The target was a carboxypeptidase regulatory-like domain-containing protein from Rubinisphaera brasiliensis.

Target sequence: MRVSIAAVLTAFSLFLTGCGGGGDTPDLGKVYGKVTIDGNPAASVLVTYTPAAGGRQSIGETGPDGSYQLVYSSDNMGAIIGEHNVTISSIVELDPESADTMNPGSSVPKEYLDVTKTVTVDAGSNEIDLTYP

Starting nanobody, numbered sequentially along the chain: QVQLVESGGGLVQPGGSLRLSCAASGFTTPPIESSWVRQAPGEGFEWVSSITLLKRIKDGDSAKGRFTTSRDDAKNTLYLQMSNLQPEDTGVYYCATTYLDESGYQLVSWGQGTQVTVSS

The two are predicted to dock like this:
């Protein structure tokens, strides 16, 4: 929602003039779904999509009902189109009584931390549910 | 490397307002959670508020009803709007951000803090 028509036109002009480097956002597909662990919706889970062909990862955080949406960058939702390796981990929390201490999360049992799933992200919207086991 | 720089602190009279900013740079993935934390003189740290990846706000007791946390993703800047400030709000205000490093570990970076002094 933050990209204006004027900003898009400016980026297009820079692209045509041969602006170097990685200023272009790759093609993204939007991704949402639910995480289920041992038959239950899993809250406070960090979901990480790593493109198999390389490039920036996308991450999501599950809510109380286990739902997640992927964020690619500050202004772009989704993940690079293509095959991804998907992992989950527990969200680490700051301790409200001592900000120097991080509380390790326990939302993801250790047996699932080493599990990698492979998924494909297509153009448009992708509903990808992740079930462990 | 992630860097966080706070600004906007200063001296204010009781009942006054301040807006703190935390400029961030160096992220390779979106921040997982960003927080405001404060430390009064001679005291431990107190969590003030947090904002999640999808902009859900979590407020600590000190923030409810008086402080508003927001984030401008285009500027990579976290804000804390403080109102009705009282002497007990005096302290150093830090921003802290949890993020994923390139090896997949969750790390926290802290800014250097900005002083808020509420005094007549």
């Amino acid at each position: 929602m933050r990209v204006s028509i004027a900003a898009v036109l400016t980026a297009f002009s820079l692209f045509l003039t041969g602006c170097g480097g990685g200023g272009d956002t790759p093609d993204l597909g939007k991704v949402y779904g639910k995480v289920t662990i041992d038959g239950n919706p899993a809250a406070s889970v960090l979901v990480t999509y790593t493109p198999a062909a390389g490039g920036r990862q996308s991450i999501g955080e599950t809510g109380p009902d286990g739902s997640y949406q992927l964020v690619y960058s500050s202004d772009n939702m989704g993940a690079i189109i293509g095959e991804h390796n998907v992992t989950i981990s527990s969200i680490v929390e700051l301790d409200p009584e001592s900000a120097d201490t991080m509380n390790p999360g326990s939302s993801v049992p250790k047996e699932y931390l080493d599990v990698t799933k492979t998924v494909t992200v297509d153009a448009g919207s992708n509903e990808i549910d992740l079930t462990y086991p | 490397q992630v860097q966080l720089v706070e600004s906007g602190g200063g001296l204010v009279q009781p009942g006054g307002s301040l807006r703190l900013s935390c400029a961030a740079s160096g992220f390779t993935t979106p921040p997982i959670e960003s927080s405001w934390v404060r430390q009064a003189p001679g005291e431990g740290f107190e969590w003030v508020s947090s904002i999640t990846l999808l902009k859900r706000i979590k407020d600590g007791d000190s923030a409810k009803g008086r402080f508003t946390t927001s984030r401008d993703d285009a500027k990579n800047t976290l804000y804390l709007q403080m109102s009705n400030l009282q002497p007990e709000d005096t302290g150093v205000y830090y921003c802290a951000t949890t993020y994923l490093d390139e090896s997949g570990y969750q790390l926290v970076s802290w800014g250097q803090g900005t002083q808020v002094t509420v005094s007549s």

All structures and changes in binding described here were computed, and none was checked by experiment.

The first candidate made the substitution L54H in the binder's CDR2, where leucine had rested against target M77. Predicted affinity held about level, so the starting design remained the running best. Histidine lay against target Q69 instead, perhaps trading one modest contact for another.

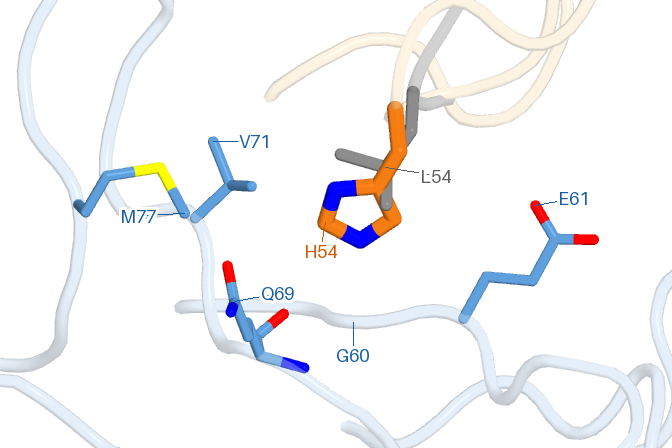
L54H near target E61, Q69, V71 and M77, with the old side chain gray, the new one orange and target residues blue. Each close-up shows one of several predicted models, with close polar atoms joined by dashes; the text follows the consensus of the predictions, so the two can differ.

In CDR1, S35N replaced a serine that only grazed target L94. Predicted affinity rose, and the substitution was kept. The longer asparagine reached L94 properly, while binder K58 gained a salt bridge to target E93. Together these probably outweighed the new proximity of binder E33 to the same negatively charged residue.

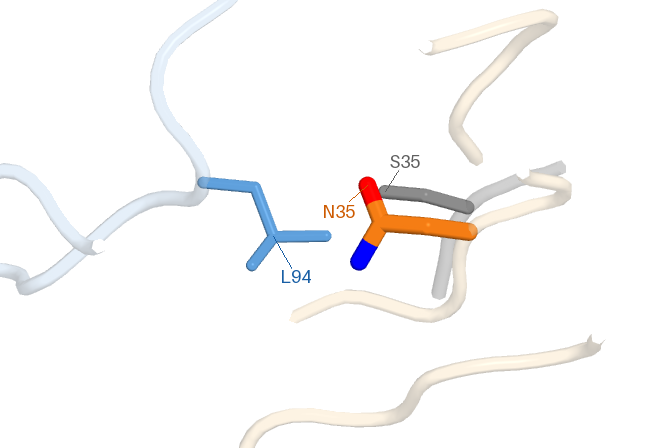
S35N beside target L94.

L54A shortened the CDR2 leucine, which now only brushed target Q69, V71 and M77. This candidate became the running best, with a rise in predicted affinity. The backbone of A54 formed a hydrogen bond to target E61, binder T52 gained one to E61 too, and binder W110 met target A99. The benefit may have come from how the loop settled rather than from the alanine side chain itself.

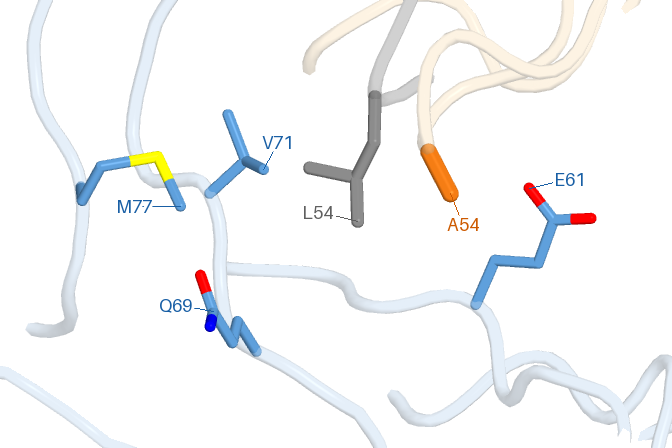
L54A with target E61, Q69, V71 and M77.

P30F put an aromatic ring in CDR1, where proline had nestled against target I59, V71, Y72 and S73. Predicted affinity fell sharply, and proline stayed. Phenylalanine touched the same residues plus target R56, but the binder's framework lost contacts from V37 to target A99 and from F45 to target D100. Extra bulk, or the loss of proline's rigidity, may have shifted the binder's seating.

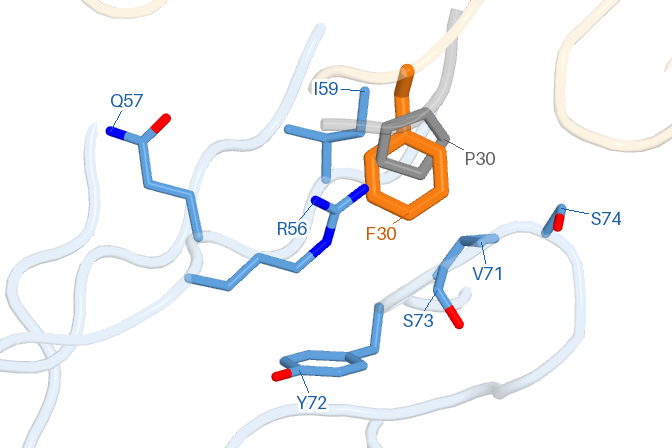
P30F among target R56, I59, V71, Y72 and S73.

In CDR3, Q106F replaced a glutamine that lay against target L46 and V92 and hydrogen-bonded to the backbone of target S90 and V92. A large fall in predicted affinity ruled it out. Phenylalanine preserved the packing but had no polar group for the hydrogen bonds, suggesting that this partly hydrophobic site also needed a partner for its exposed backbone.

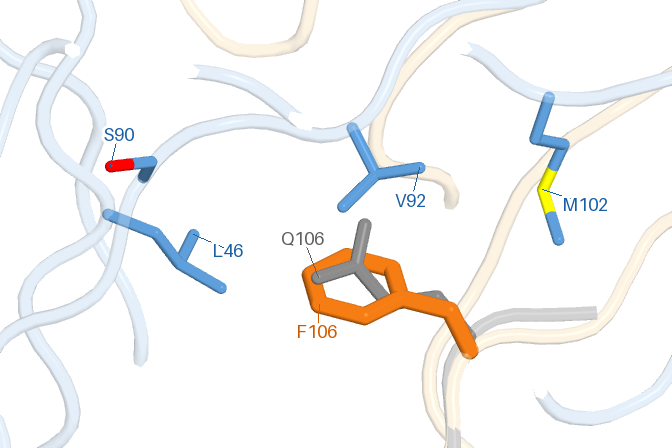
Q106F with target L46, S90, V92 and M102, the old binder superimposed on the new pose.

E33V removed the CDR1 glutamate that sat close to the like charge of target E93. Predicted affinity rose, and valine joined N35 and A54 in the running best. It made only glancing contact with target I91, V92 and E93, so relief of repulsion was a likelier explanation than new packing.

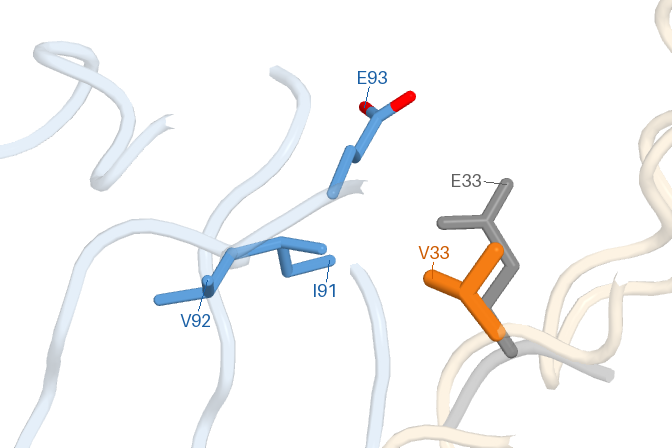
E33V near target I91, V92 and E93.

F27L exchanged a CDR1 phenylalanine that scarcely reached target R56. Predicted affinity was essentially unchanged, and the substitution was not adopted. Leucine made equally faint contact, consistent with a position on the fringe of the interface.

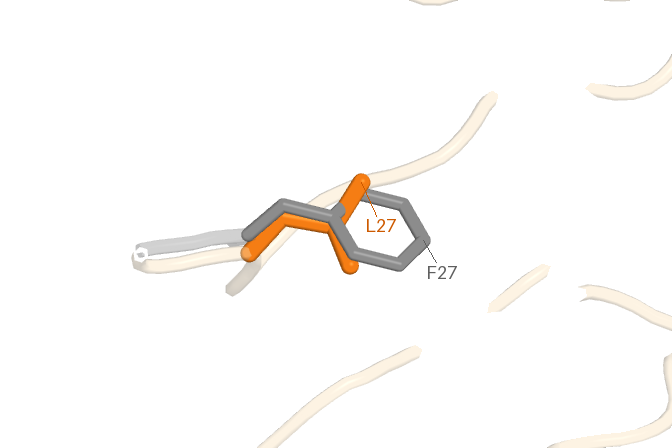
F27L, with no target residue near enough to be drawn.

T52N altered the CDR2 threonine that both touched and hydrogen-bonded to target E61. The candidate was dropped because predicted affinity fell. Asparagine kept both interactions, but binder A54 lost its hold on E61, including the backbone hydrogen bond, and binder D73 left target S74. The substitution apparently preserved its own contacts at a neighbor's expense.

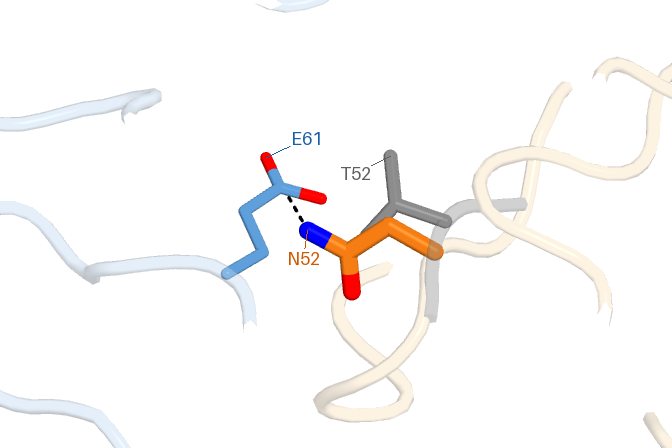
T52N beside target E61.

L53A trimmed a CDR2 leucine that spanned target I59, G60, E61 and V71. Predicted affinity fell steeply, leaving the running best unchanged. Alanine reached only V71, and binder A54 again lost its backbone bond to E61. Leucine probably both covered this surface and steadied the loop beside it.

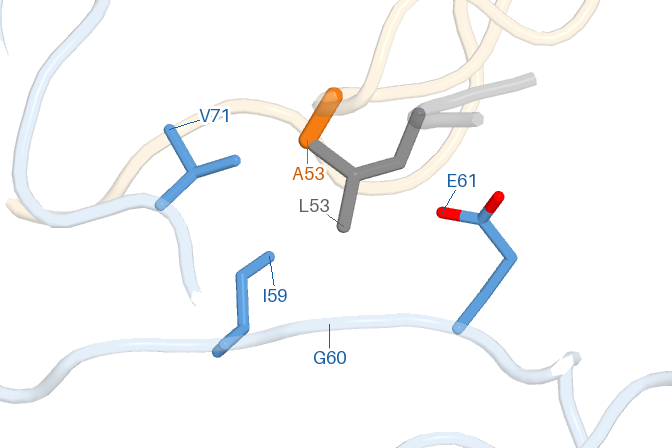
L53A facing target I59, G60, E61 and V71.

A54L restored the binder's original leucine, replacing the alanine that touched target E61 and bonded to it through the backbone. There was little change in predicted affinity, so alanine was retained. Leucine now made the same interactions, and binder L53 added a backbone bond to E61. Alanine's earlier advantage therefore seemed to depend on context, since the loop could now engage E61 with either side chain.

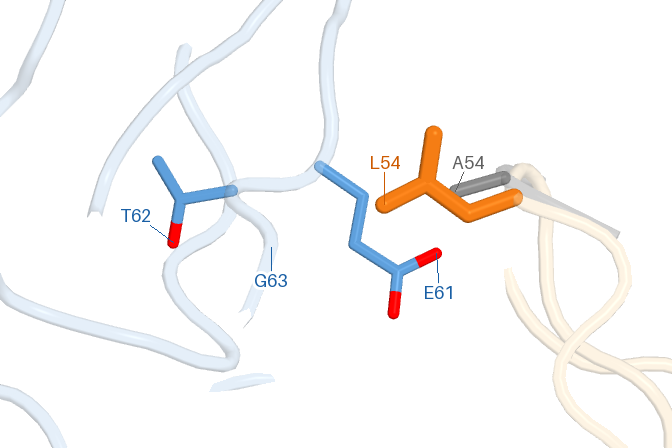
A54L alongside target E61, T62 and G63.

L53R introduced a positive charge where the binder's leucine covered target I59, G60, E61 and V71. Predicted affinity fell far below that of the running best, and the candidate was discarded. Arginine only skimmed E61 and V71 and formed no salt bridge. A nearby opposite charge was apparently no replacement for a close hydrophobic fit.

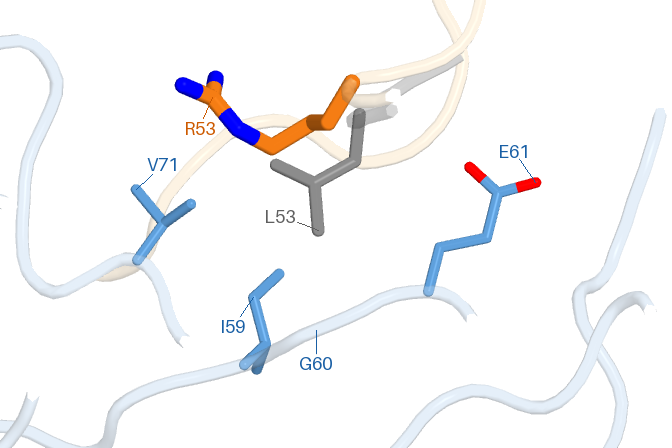
L53R with target I59, G60, E61 and V71.

R56P changed the binder's own R56, a CDR2 residue in slight contact with target E61, G63 and P64. Predicted affinity fell heavily, so arginine stayed. Proline made no lasting contact, binder L53 lost target V71, and binder F45 lost target D100. Because arginine had touched so little, proline's restricted backbone may have done the damage by distorting the loop.

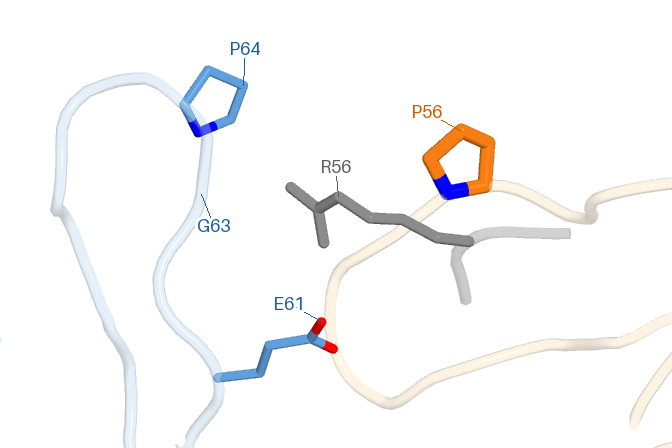
Binder R56P near target E61, G63 and P64.

V108G removed the CDR3 side chain that leaned on target M102. The result was a large fall in predicted affinity, and valine was kept. Glycine had no stable contact, and binder L53 slipped from target E61 and V71, although binder Y105 gained contacts with target L46 and V92. Lost hydrophobic packing and a more flexible backbone were both plausible causes.

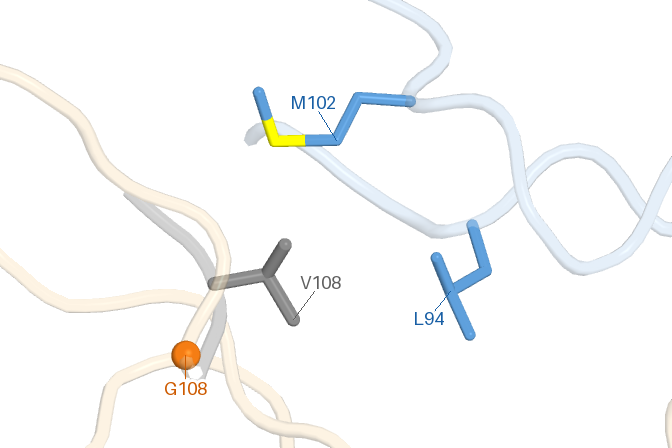
V108G opposite target L94 and M102.

V33Y placed a large ring where the binder's valine lightly touched target I91, V92 and E93. Predicted affinity fell, and the running best stood. Tyrosine pressed more fully against I91 and E93, but binder A54 lost its packing with target E61. Removing the negative charge seemed to have been enough here, and added bulk may have disturbed the fit nearby.

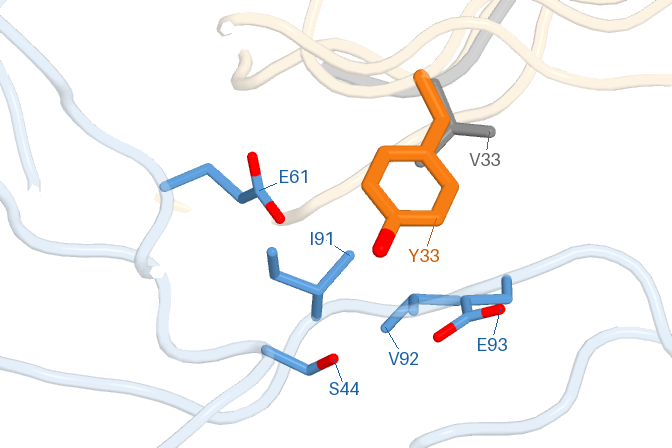
V33Y with target S44, E61, I91, V92 and E93.

V108M lengthened the CDR3 side chain resting on target M102. Predicted affinity stayed about the same, and methionine was not carried forward. It reached target L94 as well as M102. Taken with the glycine result, this suggested that the position needed a hydrophobic side chain but tolerated different shapes.

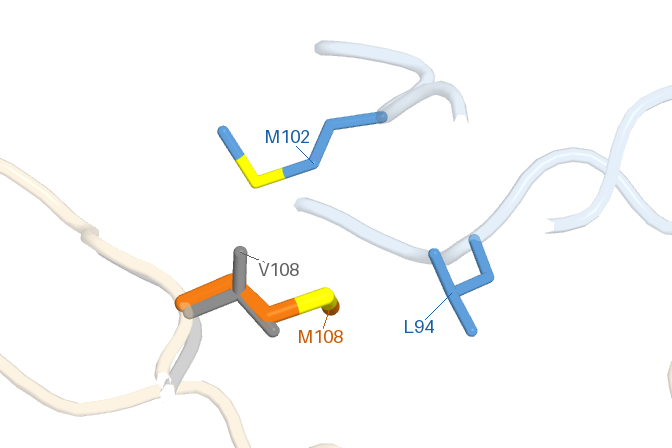
V108M beside target L94 and M102.

L53P substituted proline for the CDR2 leucine lying across target I59, G60, E61 and V71. Predicted affinity fell greatly, so leucine remained. Proline held only E61, and binder P30 lost target S73. Like alanine and arginine, it failed to cover I59 and G60, which pointed to lost packing as the shared cause.

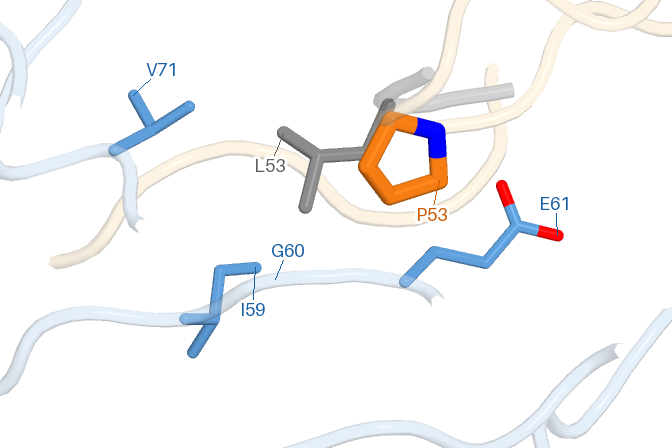
L53P facing target I59, G60, E61 and V71.

L100D put an acid in CDR3, where leucine loosely bordered target L46, T48, Q57 and I59. A steep fall in predicted affinity followed, and the substitution was rejected. Aspartate found no consistent partner on the target. The faint contacts lost did not explain so large an effect, though holding a charge beside a partly hydrophobic surface may have been costly.

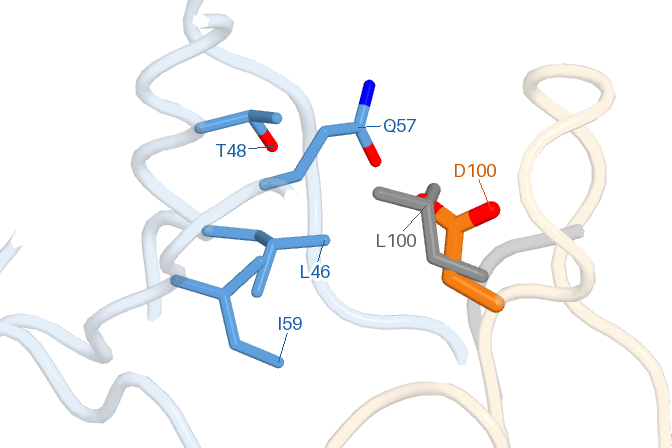
L100D near target L46, T48, Q57 and I59.

I32P replaced the CDR1 isoleucine seated against target L46 and I91. Predicted affinity fell, and isoleucine was retained. Proline kept L46 but exchanged I91 for target I59, while binder P30 lost I59 and binder L53 lost target E61. Its shorter reach and constrained backbone probably rearranged the packing around it.

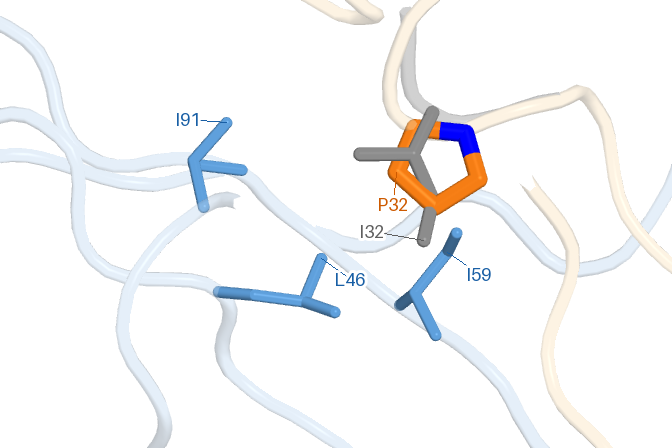
I32P among target L46, I59 and I91.

The best design overall carried E33V, S35N and L54A. Its predicted affinity was far above that of the starting nanobody, and its interface was modelled with confidence.

Final sequence: QVQLVESGGGLVQPGGSLRLSCAASGFTTPPIVSNWVRQAPGEGFEWVSSITLAKRIKDGDSAKGRFTTSRDDAKNTLYLQMSNLQPEDTGVYYCATTYLDESGYQLVSWGQGTQVTVSS

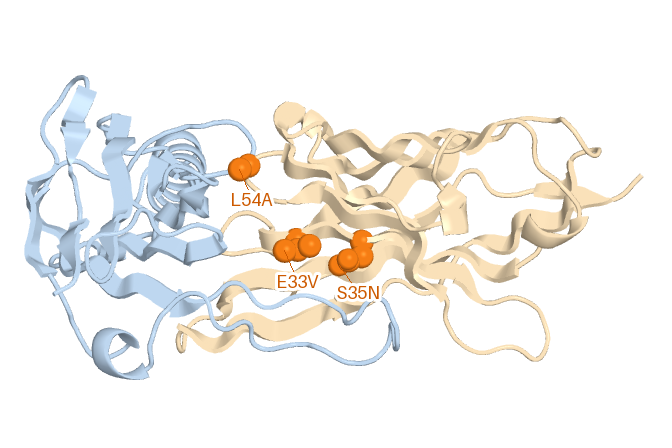
The final complex, with the target pale blue, the binder pale orange and the side chains changed by E33V, S35N and L54A as orange spheres.

For this target, the predictions favored a binder with closely fitting nonpolar side chains: P30 and L53 on the target patch around I59 and V71, I32 against target L46 and I91, and valine or methionine at 108 against target M102. They also favored specific polar partners. Binder Q106 bonded to the target backbone at S90 and V92, while binder T52 and the backbone at 54 engaged target E61, with the side chain at 54 mattering less. Near target E93 and L94, the preferred arrangement was a small, uncharged residue at binder position 33 and asparagine at 35, accompanied by a salt bridge from K58, which was never itself varied.

The predictions argued against acids at binder positions 33 and 100, aromatic rings at 30, 33 and 106, new prolines at 32, 53 and 56, asparagine at 52, glycine at 108, and shortening or charging L53. They also counseled care with lightly contacting binder residues such as R56 and L100, where a drastic substitution cost far more predicted affinity than the contacts suggested.